Designing a minibinder against a Paenibacillus chitinase

The starting design is a 72-residue minibinder that lays two helices against a mostly helical, largely hydrophobic face of the chitinase, with salt bridges at the edges. Every structure and binding outcome here comes from computation, with nothing measured in a laboratory.

Target: MNEGLEKDRKRDLAALLANLSHETGGGWDAAPGGMLRWGLYWNENIAGRTGQNKSEFVDPASSKEYPGVPGKRYYGRGPIMLSWNFNYGLMSAIIYGDKNVLLRNPEWIAADGKLGFATAILFWMTPQAPKPSAHDVMIGRWKPAGEEKDKGLGPAGFGVSIMVLNGLEANLDESNGAIKRRIGHYLDITTKMGVDVTGEKLNTLGMQPF

Starting design: RRRRDDDDDDDDDDDDRRDIRRLRRNWSKIMEFAEEFFELFKELRENGDFSSKDFDKFLENFLEFWEELRDL

Structure prediction before any mutation:
Amino acid sequence: MNEGLEKDRKRDLAALLANLSHETGGGWDAAPGGMLRWGLYWNENIAGRTGQNKSEFVDPASSKEYPGVPGKRYYGRGPIMLSWNFNYGLMSAIIYGDKNVLLRNPEWIAADGKLGFATAILFWMTPQAPKPSAHDVMIGRWKPAGEEKDKGLGPAGFGVSIMVLNGLEANLDESNGAIKRRIGHYLDITTKMGVDVTGEKLNTLGMQPF
Amino acid sequence: RRRRDDDDDDDDDDDDRRDIRRLRRNWSKIMEFAEEFFELFKELRENGDFSSKDFDKFLENFLEFWEELRDL
């Protein structure tokens, strides 16, 4: 009984770490331990920071609740590459009790490593309808139902955690480089934890976005 | 995405508001572990070496964190 719960918690942590490793980019096959080689220098989207991508990352549909501040852009920052006004506002509401703090100061997430990791942990644990939290997916608290079944979402596992984080990676197998790298990190980490994930749905093949 | 709000929400909350309140009640604990995670990750990154013993210790620390947050 406790063995199953402990396994789910190990898989949950492994999935978080694997997706963080992917978001920081690159070359995970080289070092012993292999899973966590992100650079402190590379915790924000370069194209966003340098102005090559001038998108504000403000979703009009959420702007009434999470208004973007003029002159601010909400490109990917922190270990999970937190993006978009509604995500910055939600993290701000949780951390500060005021959605506007990070909407006014989005750059803090890249400048403060503690804050950056806090947003990564919170984002992993926070559901945003219609999506469950990735945490709930990995520990088995979520099962596909209704429209989720029609969209091919499931079974709960690493593949669905990818869908929670990035629906653009839907319906892909390991021939896709990003999917391959995420899965590679997950398998490396779970192997080091002594957790057997044979039979788990690891890719997003057959899934449509939430 | 997150769409909520036709009536007053002072009586009943949806799942998102309950989740936000739950996470806020635990956020100081989450921030504490976020700092520990950041410092451990930074040390592992800077050293460039990652033995199985170092990984086991990292895993034990982080699993202890997850056990304290298990009901979140």

Each variant is made from, and compared with, the best design so far, called the incumbent. Residues belong to the binder unless marked as the target's.

1. Does Arg1Tyr, at a terminal residue with no steady target contact, weaken the predicted interaction? No, it is essentially unaffected. The tyrosine finds no lasting partner either, which probably explains why, and the starting design remains the incumbent.

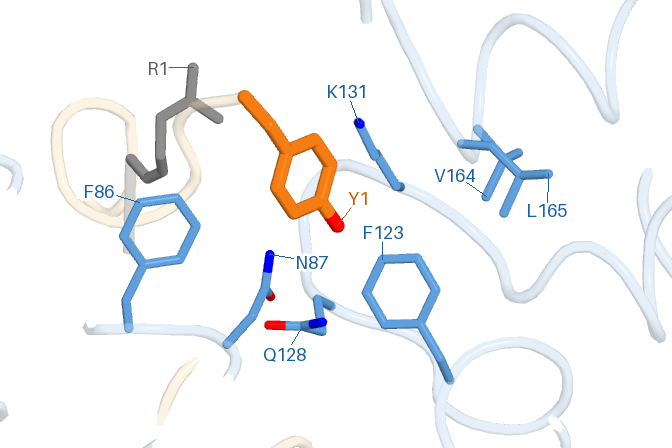
Arg1Tyr, with the old binder overlaid on the new pose near target Phe86, Phe123 and Gln128; close-ups show old side chains gray, new ones orange and target residues blue. Throughout, dashed lines are the polar contacts of just the one model drawn; only those that persist from model to model count as bonds in the text.

2. Arg45 grazes target Trp38 and Gly39, while Leu63 rests on target Lys10 and Leu13. What would you expect Arg45Val with Leu63Trp to do to binding? Probably weaken it. The variant has no reliable modelled pose. Tryptophan may be too bulky at 63, though either substitution could be responsible.

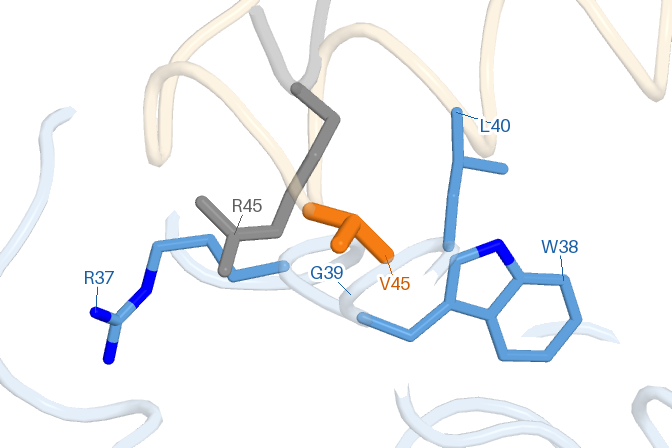
Arg45Val, overlaid on the earlier pose beside target Trp38 and Gly39.

3. Ile30 lies against target Ile121 and Leu122, and Leu59 against target Met193. Briefly, how do Ile30His and Leu59Arg affect binding? They are predicted to impair it, and the binder cannot be placed with confidence. Both put polar groups against greasy surfaces, where shedding water is likely to be costly.

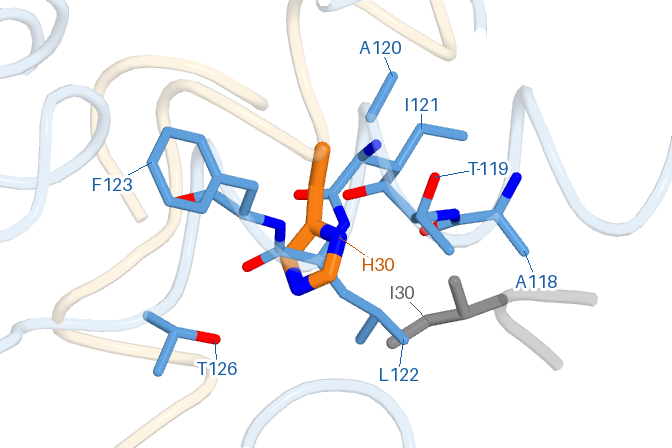
Ile30His, overlaid on the earlier pose near target Ala118, Ile121 and Leu122.

4. Phe58 touches target Leu17, and Phe62 target Leu13. What do Phe58Ile and Phe62Val mean for complex formation? They are predicted to leave it about the same, so the incumbent stays. Ile58 has no steady contact, Val62 still reaches target Leu13, and Trp27 picks up target Leu122. Neither ring appears essential here.

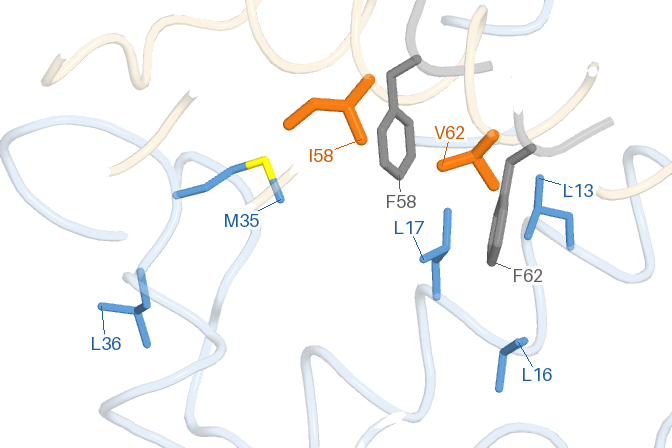
Phe58Ile and Phe62Val, with target Leu13, Leu16 and Leu17.

5. Does Phe62Tyr, at the ring resting on target Leu13, weaken the interaction? No, the predicted interaction tightens, making this variant the incumbent. Tyr62 keeps that contact, reaches target Arg9 and hydrogen-bonds to target Asp12. Elsewhere, Asp49 gains a salt bridge to target Lys192, while Phe58 and Leu69 lose their packing. A ring tipped with a hydroxyl seems to suit this border between greasy and charged surface.

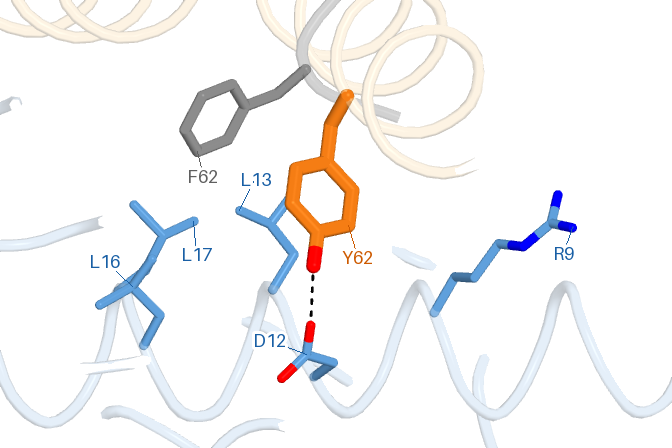
Phe62Tyr, with target Arg9, Asp12 and Leu13.

6. Asp19 sits on target Pro127, near the like charge of target Asp136; Arg24 lies along target Ile94 and hydrogen-bonds to its backbone. What would you expect from Asp19Gly with Arg24Trp? Probably much weaker binding, with no dependable pose. Glycine may loosen the helix, and tryptophan is unlikely to reproduce the arginine's hydrogen bond, but their effects cannot be separated.

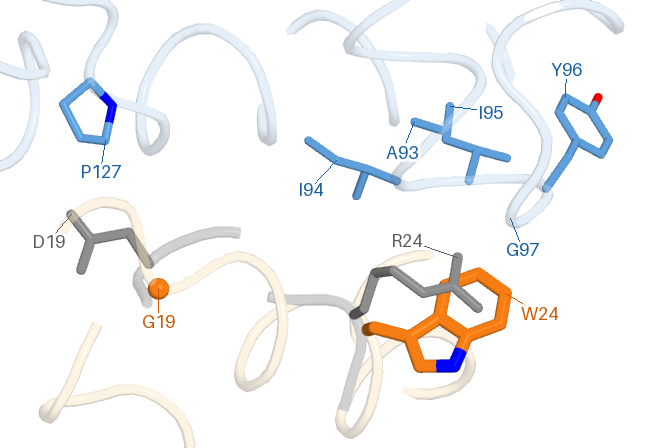
Asp19Gly and Arg24Trp, with target Ile94, Gly97 and Pro127.

7. Phe33 just brushes target Ile121, while Phe38 meets target Trp42, Gly113 and Phe117. In brief, what do Phe33Tyr and Phe38Trp do to binding? They are predicted to impair it severely, leaving the pose uncertain. Both enlarge a side chain, so crowding against the target or within the binder is plausible.

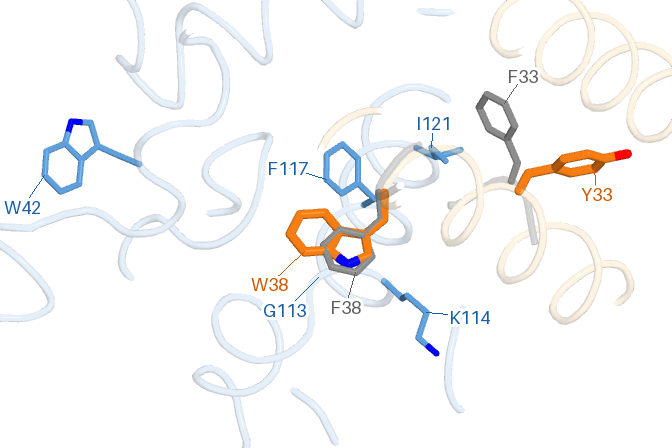
Phe33Tyr and Phe38Trp, with target Trp42, Gly113, Phe117 and Ile121.

8. Phe33 lightly touches target Ile121, and Phe41 presses on target Leu17 and Phe117. What is the outcome of Phe33Glu with Phe41Leu? Complex formation is predicted to be strongly disfavored, and no convincing pose emerges. A charge at 33 or a smaller side chain at 41 could each disrupt hydrophobic packing.

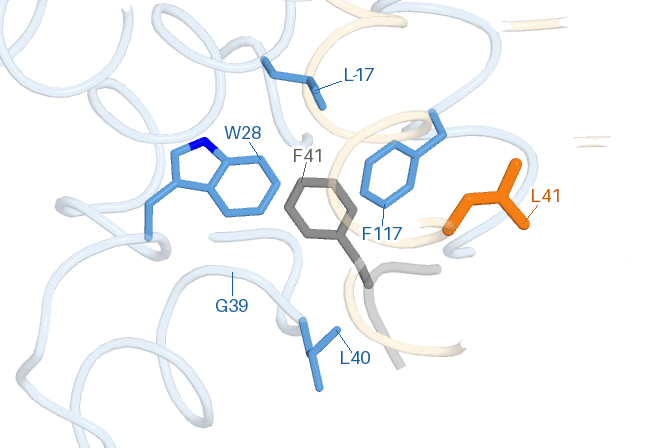
Phe41Leu, overlaid on the earlier pose beside target Leu17, Gly39 and Phe117.

9. Leu23 touches target Ile94, Leu122, Met125 and Thr126, while Trp27 now has no steady contact. Do Leu23Gln and Trp27Tyr weaken the interaction? No, it tightens in the model, and both enter the incumbent. Gln23 still lies against target Ile94 and Leu122, and hydrogen-bonds to target Thr126 and the backbone of target Met125. Tyr27 meets target Ile95, and Ile20 gains target Ala93. The amide probably fits because it finds polar partners, though the tyrosine may share the credit.

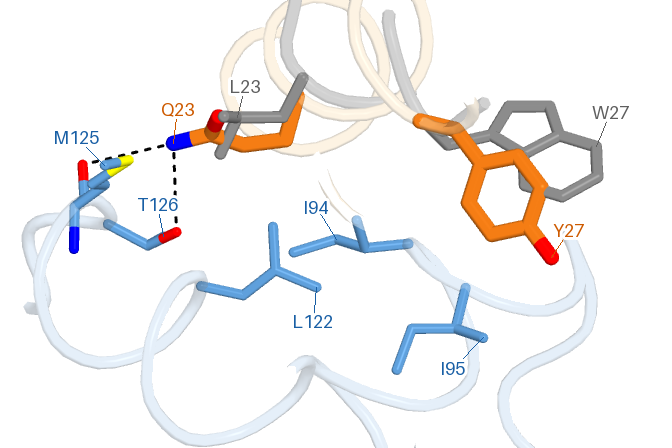
Leu23Gln and Trp27Tyr, with target Ile94, Ile95, Met125 and Thr126.

10. Phe37 nestles among target Leu13, Leu16, Leu17, Leu20, Phe117 and Ile121; Glu46 has no lasting contact. What would you expect Phe37Tyr with Glu46Ala to do? Probably weaken binding greatly. No trustworthy pose is found. The tyrosine is the likelier cause, since these greasy side chains offer its hydroxyl no partner like the one at 62.

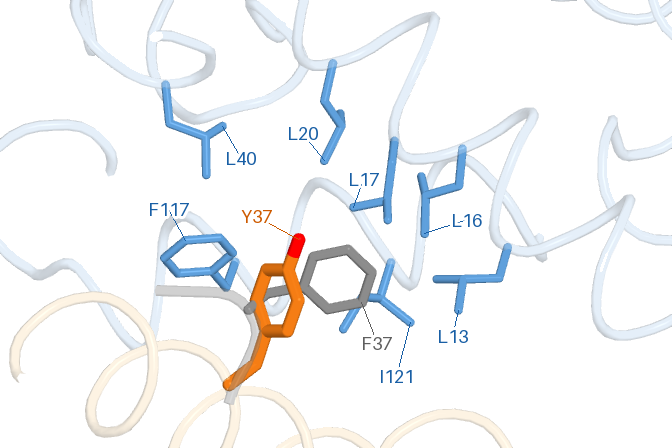
Phe37Tyr, among target Leu17, Leu20, Phe117 and Ile121.

11. Glu46 holds no steady contact, while Trp66 leans on target Arg9, Met125 and His135. Briefly, what about Glu46Met with Trp66His? Predicted binding is impaired. Met46 stays free. His66 hydrogen-bonds to target Arg9 and keeps target His135, while Leu69 takes over target Met125. These contacts do not explain the decline.

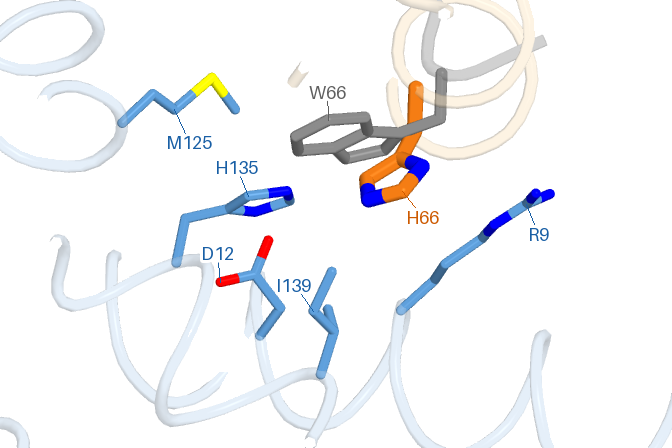
Trp66His, with target Arg9, Met125 and His135.

12. Phe37 occupies the target's leucine-rich patch, and Trp66 touches target Arg9, Met125 and His135. How do Phe37Leu and Trp66Asp affect complex formation? It is predicted to be favored, and this variant becomes the incumbent. Leu37 keeps target Leu20, Phe117 and Ile121, while Asp66 has no steady contact. The pose shifts, bringing Phe38 and Arg45 onto target Leu40, and Leu44 onto target Gly39. Smaller side chains may let the binder settle differently, though neither substitution is tested alone.

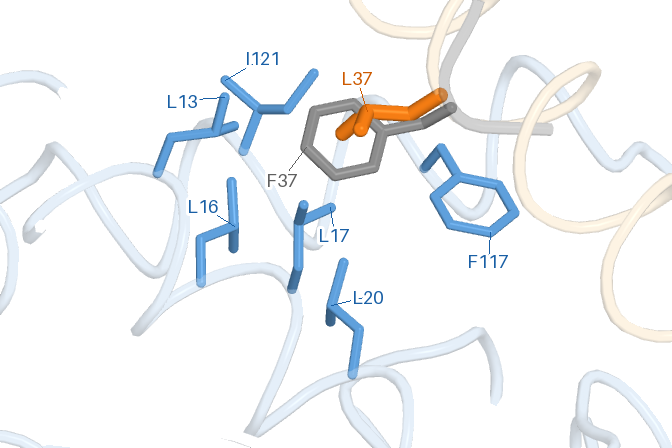
Phe37Leu, with target Leu20, Phe117 and Ile121.

13. Leu59 touches target Lys10 and Met193, and Asp66 has no lasting partner. Do Leu59Phe and Asp66Leu weaken the interaction? No, it is predicted to tighten, and both are carried forward. Phe59 spans target Glu6, Arg9, Lys10, Leu13 and Met193, while Leu66 reaches target Arg9 and His135. Ser52 gains a hydrogen bond to the backbone of target Lys192, although Leu63 loses target Glu6 and Lys10. Broader nonpolar packing, partly on the carbon stems of charged residues, probably helps.

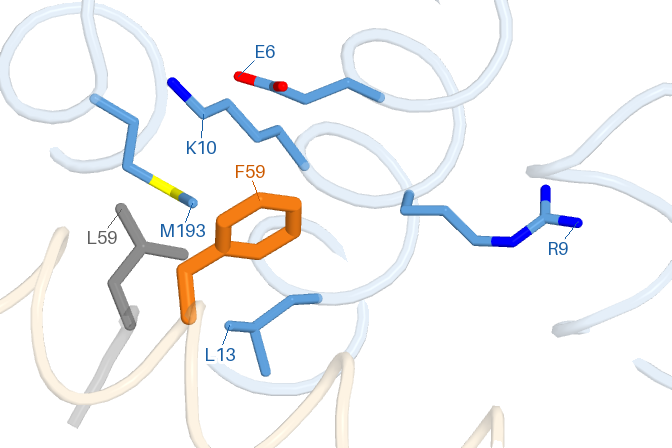
Leu59Phe, with target Glu6, Arg9, Lys10, Leu13 and Met193.

14. Ile20 covers target Leu90, Ala93 and Ile94, and the binder's Leu40 touches target Leu17. What would you expect from Ile20Asn with Leu40Ile? Probably far weaker binding. Neither new residue holds a steady contact, and Gln23 loses its packing on target Ile94 and Leu122. Asparagine may release a hydrophobic anchor, while isoleucine's different branching may also matter.

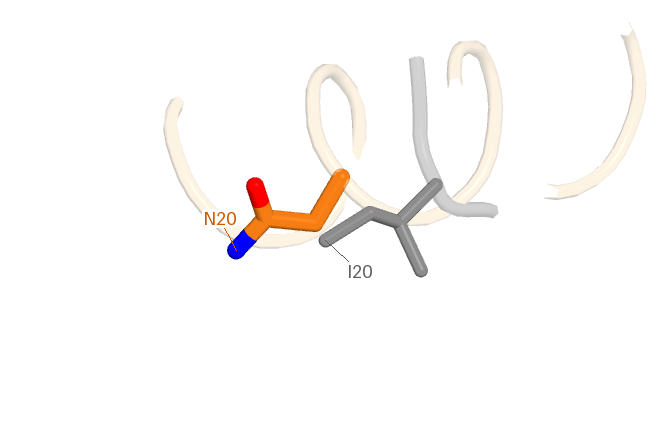
Ile20Asn, with the old binder overlaid on the new pose and no target residue near enough to draw.

15. Ala34 sits against target Phe117 and Ala118, and Phe55 against target Leu17, Ile189, Lys192 and Met193. In short, what do Ala34Asn and Phe55Ser do to binding? They impair it sharply in the prediction, which yields no secure pose. Asparagine may crowd a tight spot, and serine would probably leave a greasy patch uncovered.

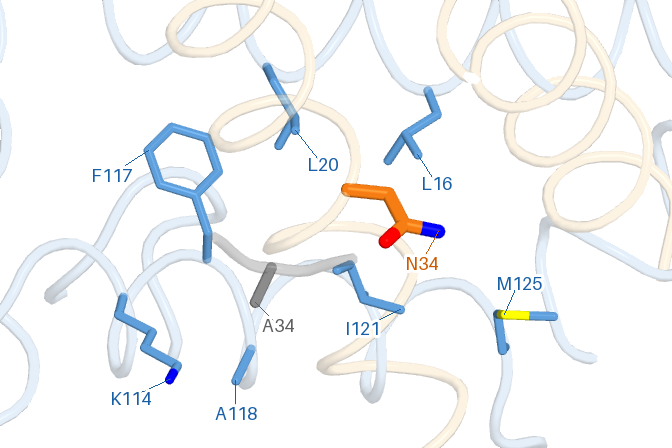
Ala34Asn, overlaid on the earlier pose near target Phe117, Ala118 and Ile121.

16. Met31 touches target Lys114 and Ala118, and Phe38 target Gly113 and Phe117. What is the outcome of Met31Leu with Phe38Glu? Complex formation is predicted to be favored, and both join the incumbent. Leu31 keeps target Lys114, Glu38 retains both of the ring's contacts, and Tyr27 gains target Ala118. Asp19 and Gln23 also renew contacts with target Pro127 and Met125, respectively. Glutamate's carbon stem may supply enough packing while its charge faces water, but the contacts do not single out a cause.

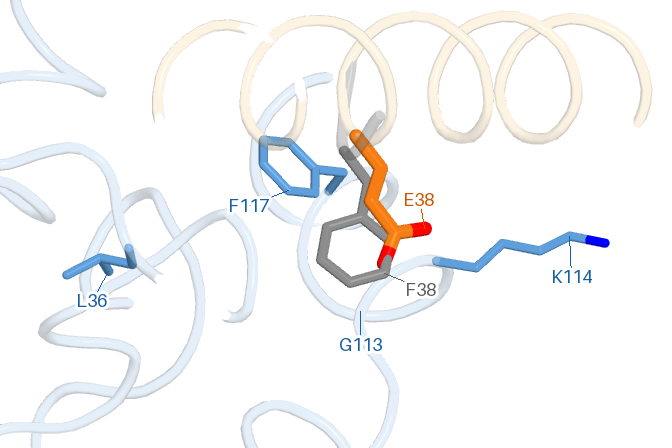
Met31Leu and Phe38Glu, with target Gly113, Lys114 and Phe117.

That variant is the best design overall, with a confidently modelled interface and far better predicted binding than the start. It carries Leu23Gln, Trp27Tyr, Met31Leu, Phe37Leu, Phe38Glu, Leu59Phe, Phe62Tyr and Trp66Leu.

Final design: RRRRDDDDDDDDDDDDRRDIRRQRRNYSKILEFAEELEELFKELRENGDFSSKDFDKFFENYLEFLEELRDL

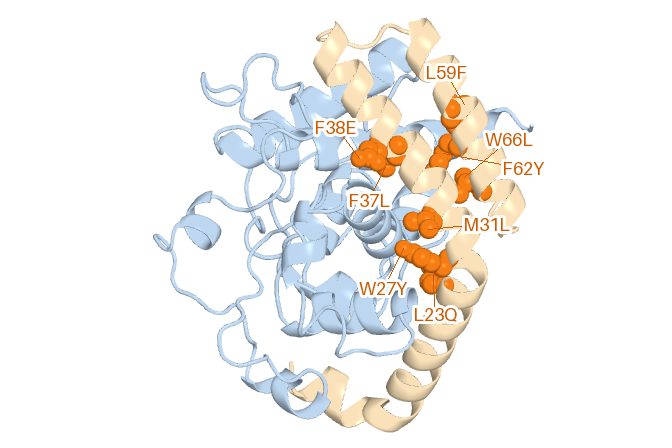
The whole final complex, with the target pale blue, the binder pale orange and side chains that differ from the start as orange spheres.

What does this target want from a binder? The predictions favor a hydrophobic center. On the first helix, Ile20 covers target Leu90 and Ile94, while Ile30, a small Ala34, Leu37 and Phe41 line the surface around target Phe117 and Ile121. On the second, the rings of Phe55 and Phe59 meet target Met193, and Leu66 rests on target His135.

Polar groups are favored where they have partners: Tyr62 with target Asp12, Gln23 with target Thr126, Arg24 with the backbone of target Ile94, and Glu35 and Asp49 with target Lys114 and Lys192. Position 38 accepts glutamate.

The predictions argue against polar replacements at 20, 30, 33, 34, 55 and 59, a hydroxyl at 37, and tryptophan at 24, 38 or 63. Each of these was tried alongside another substitution, so these warnings are less certain than the isolated predicted gain from Tyr62.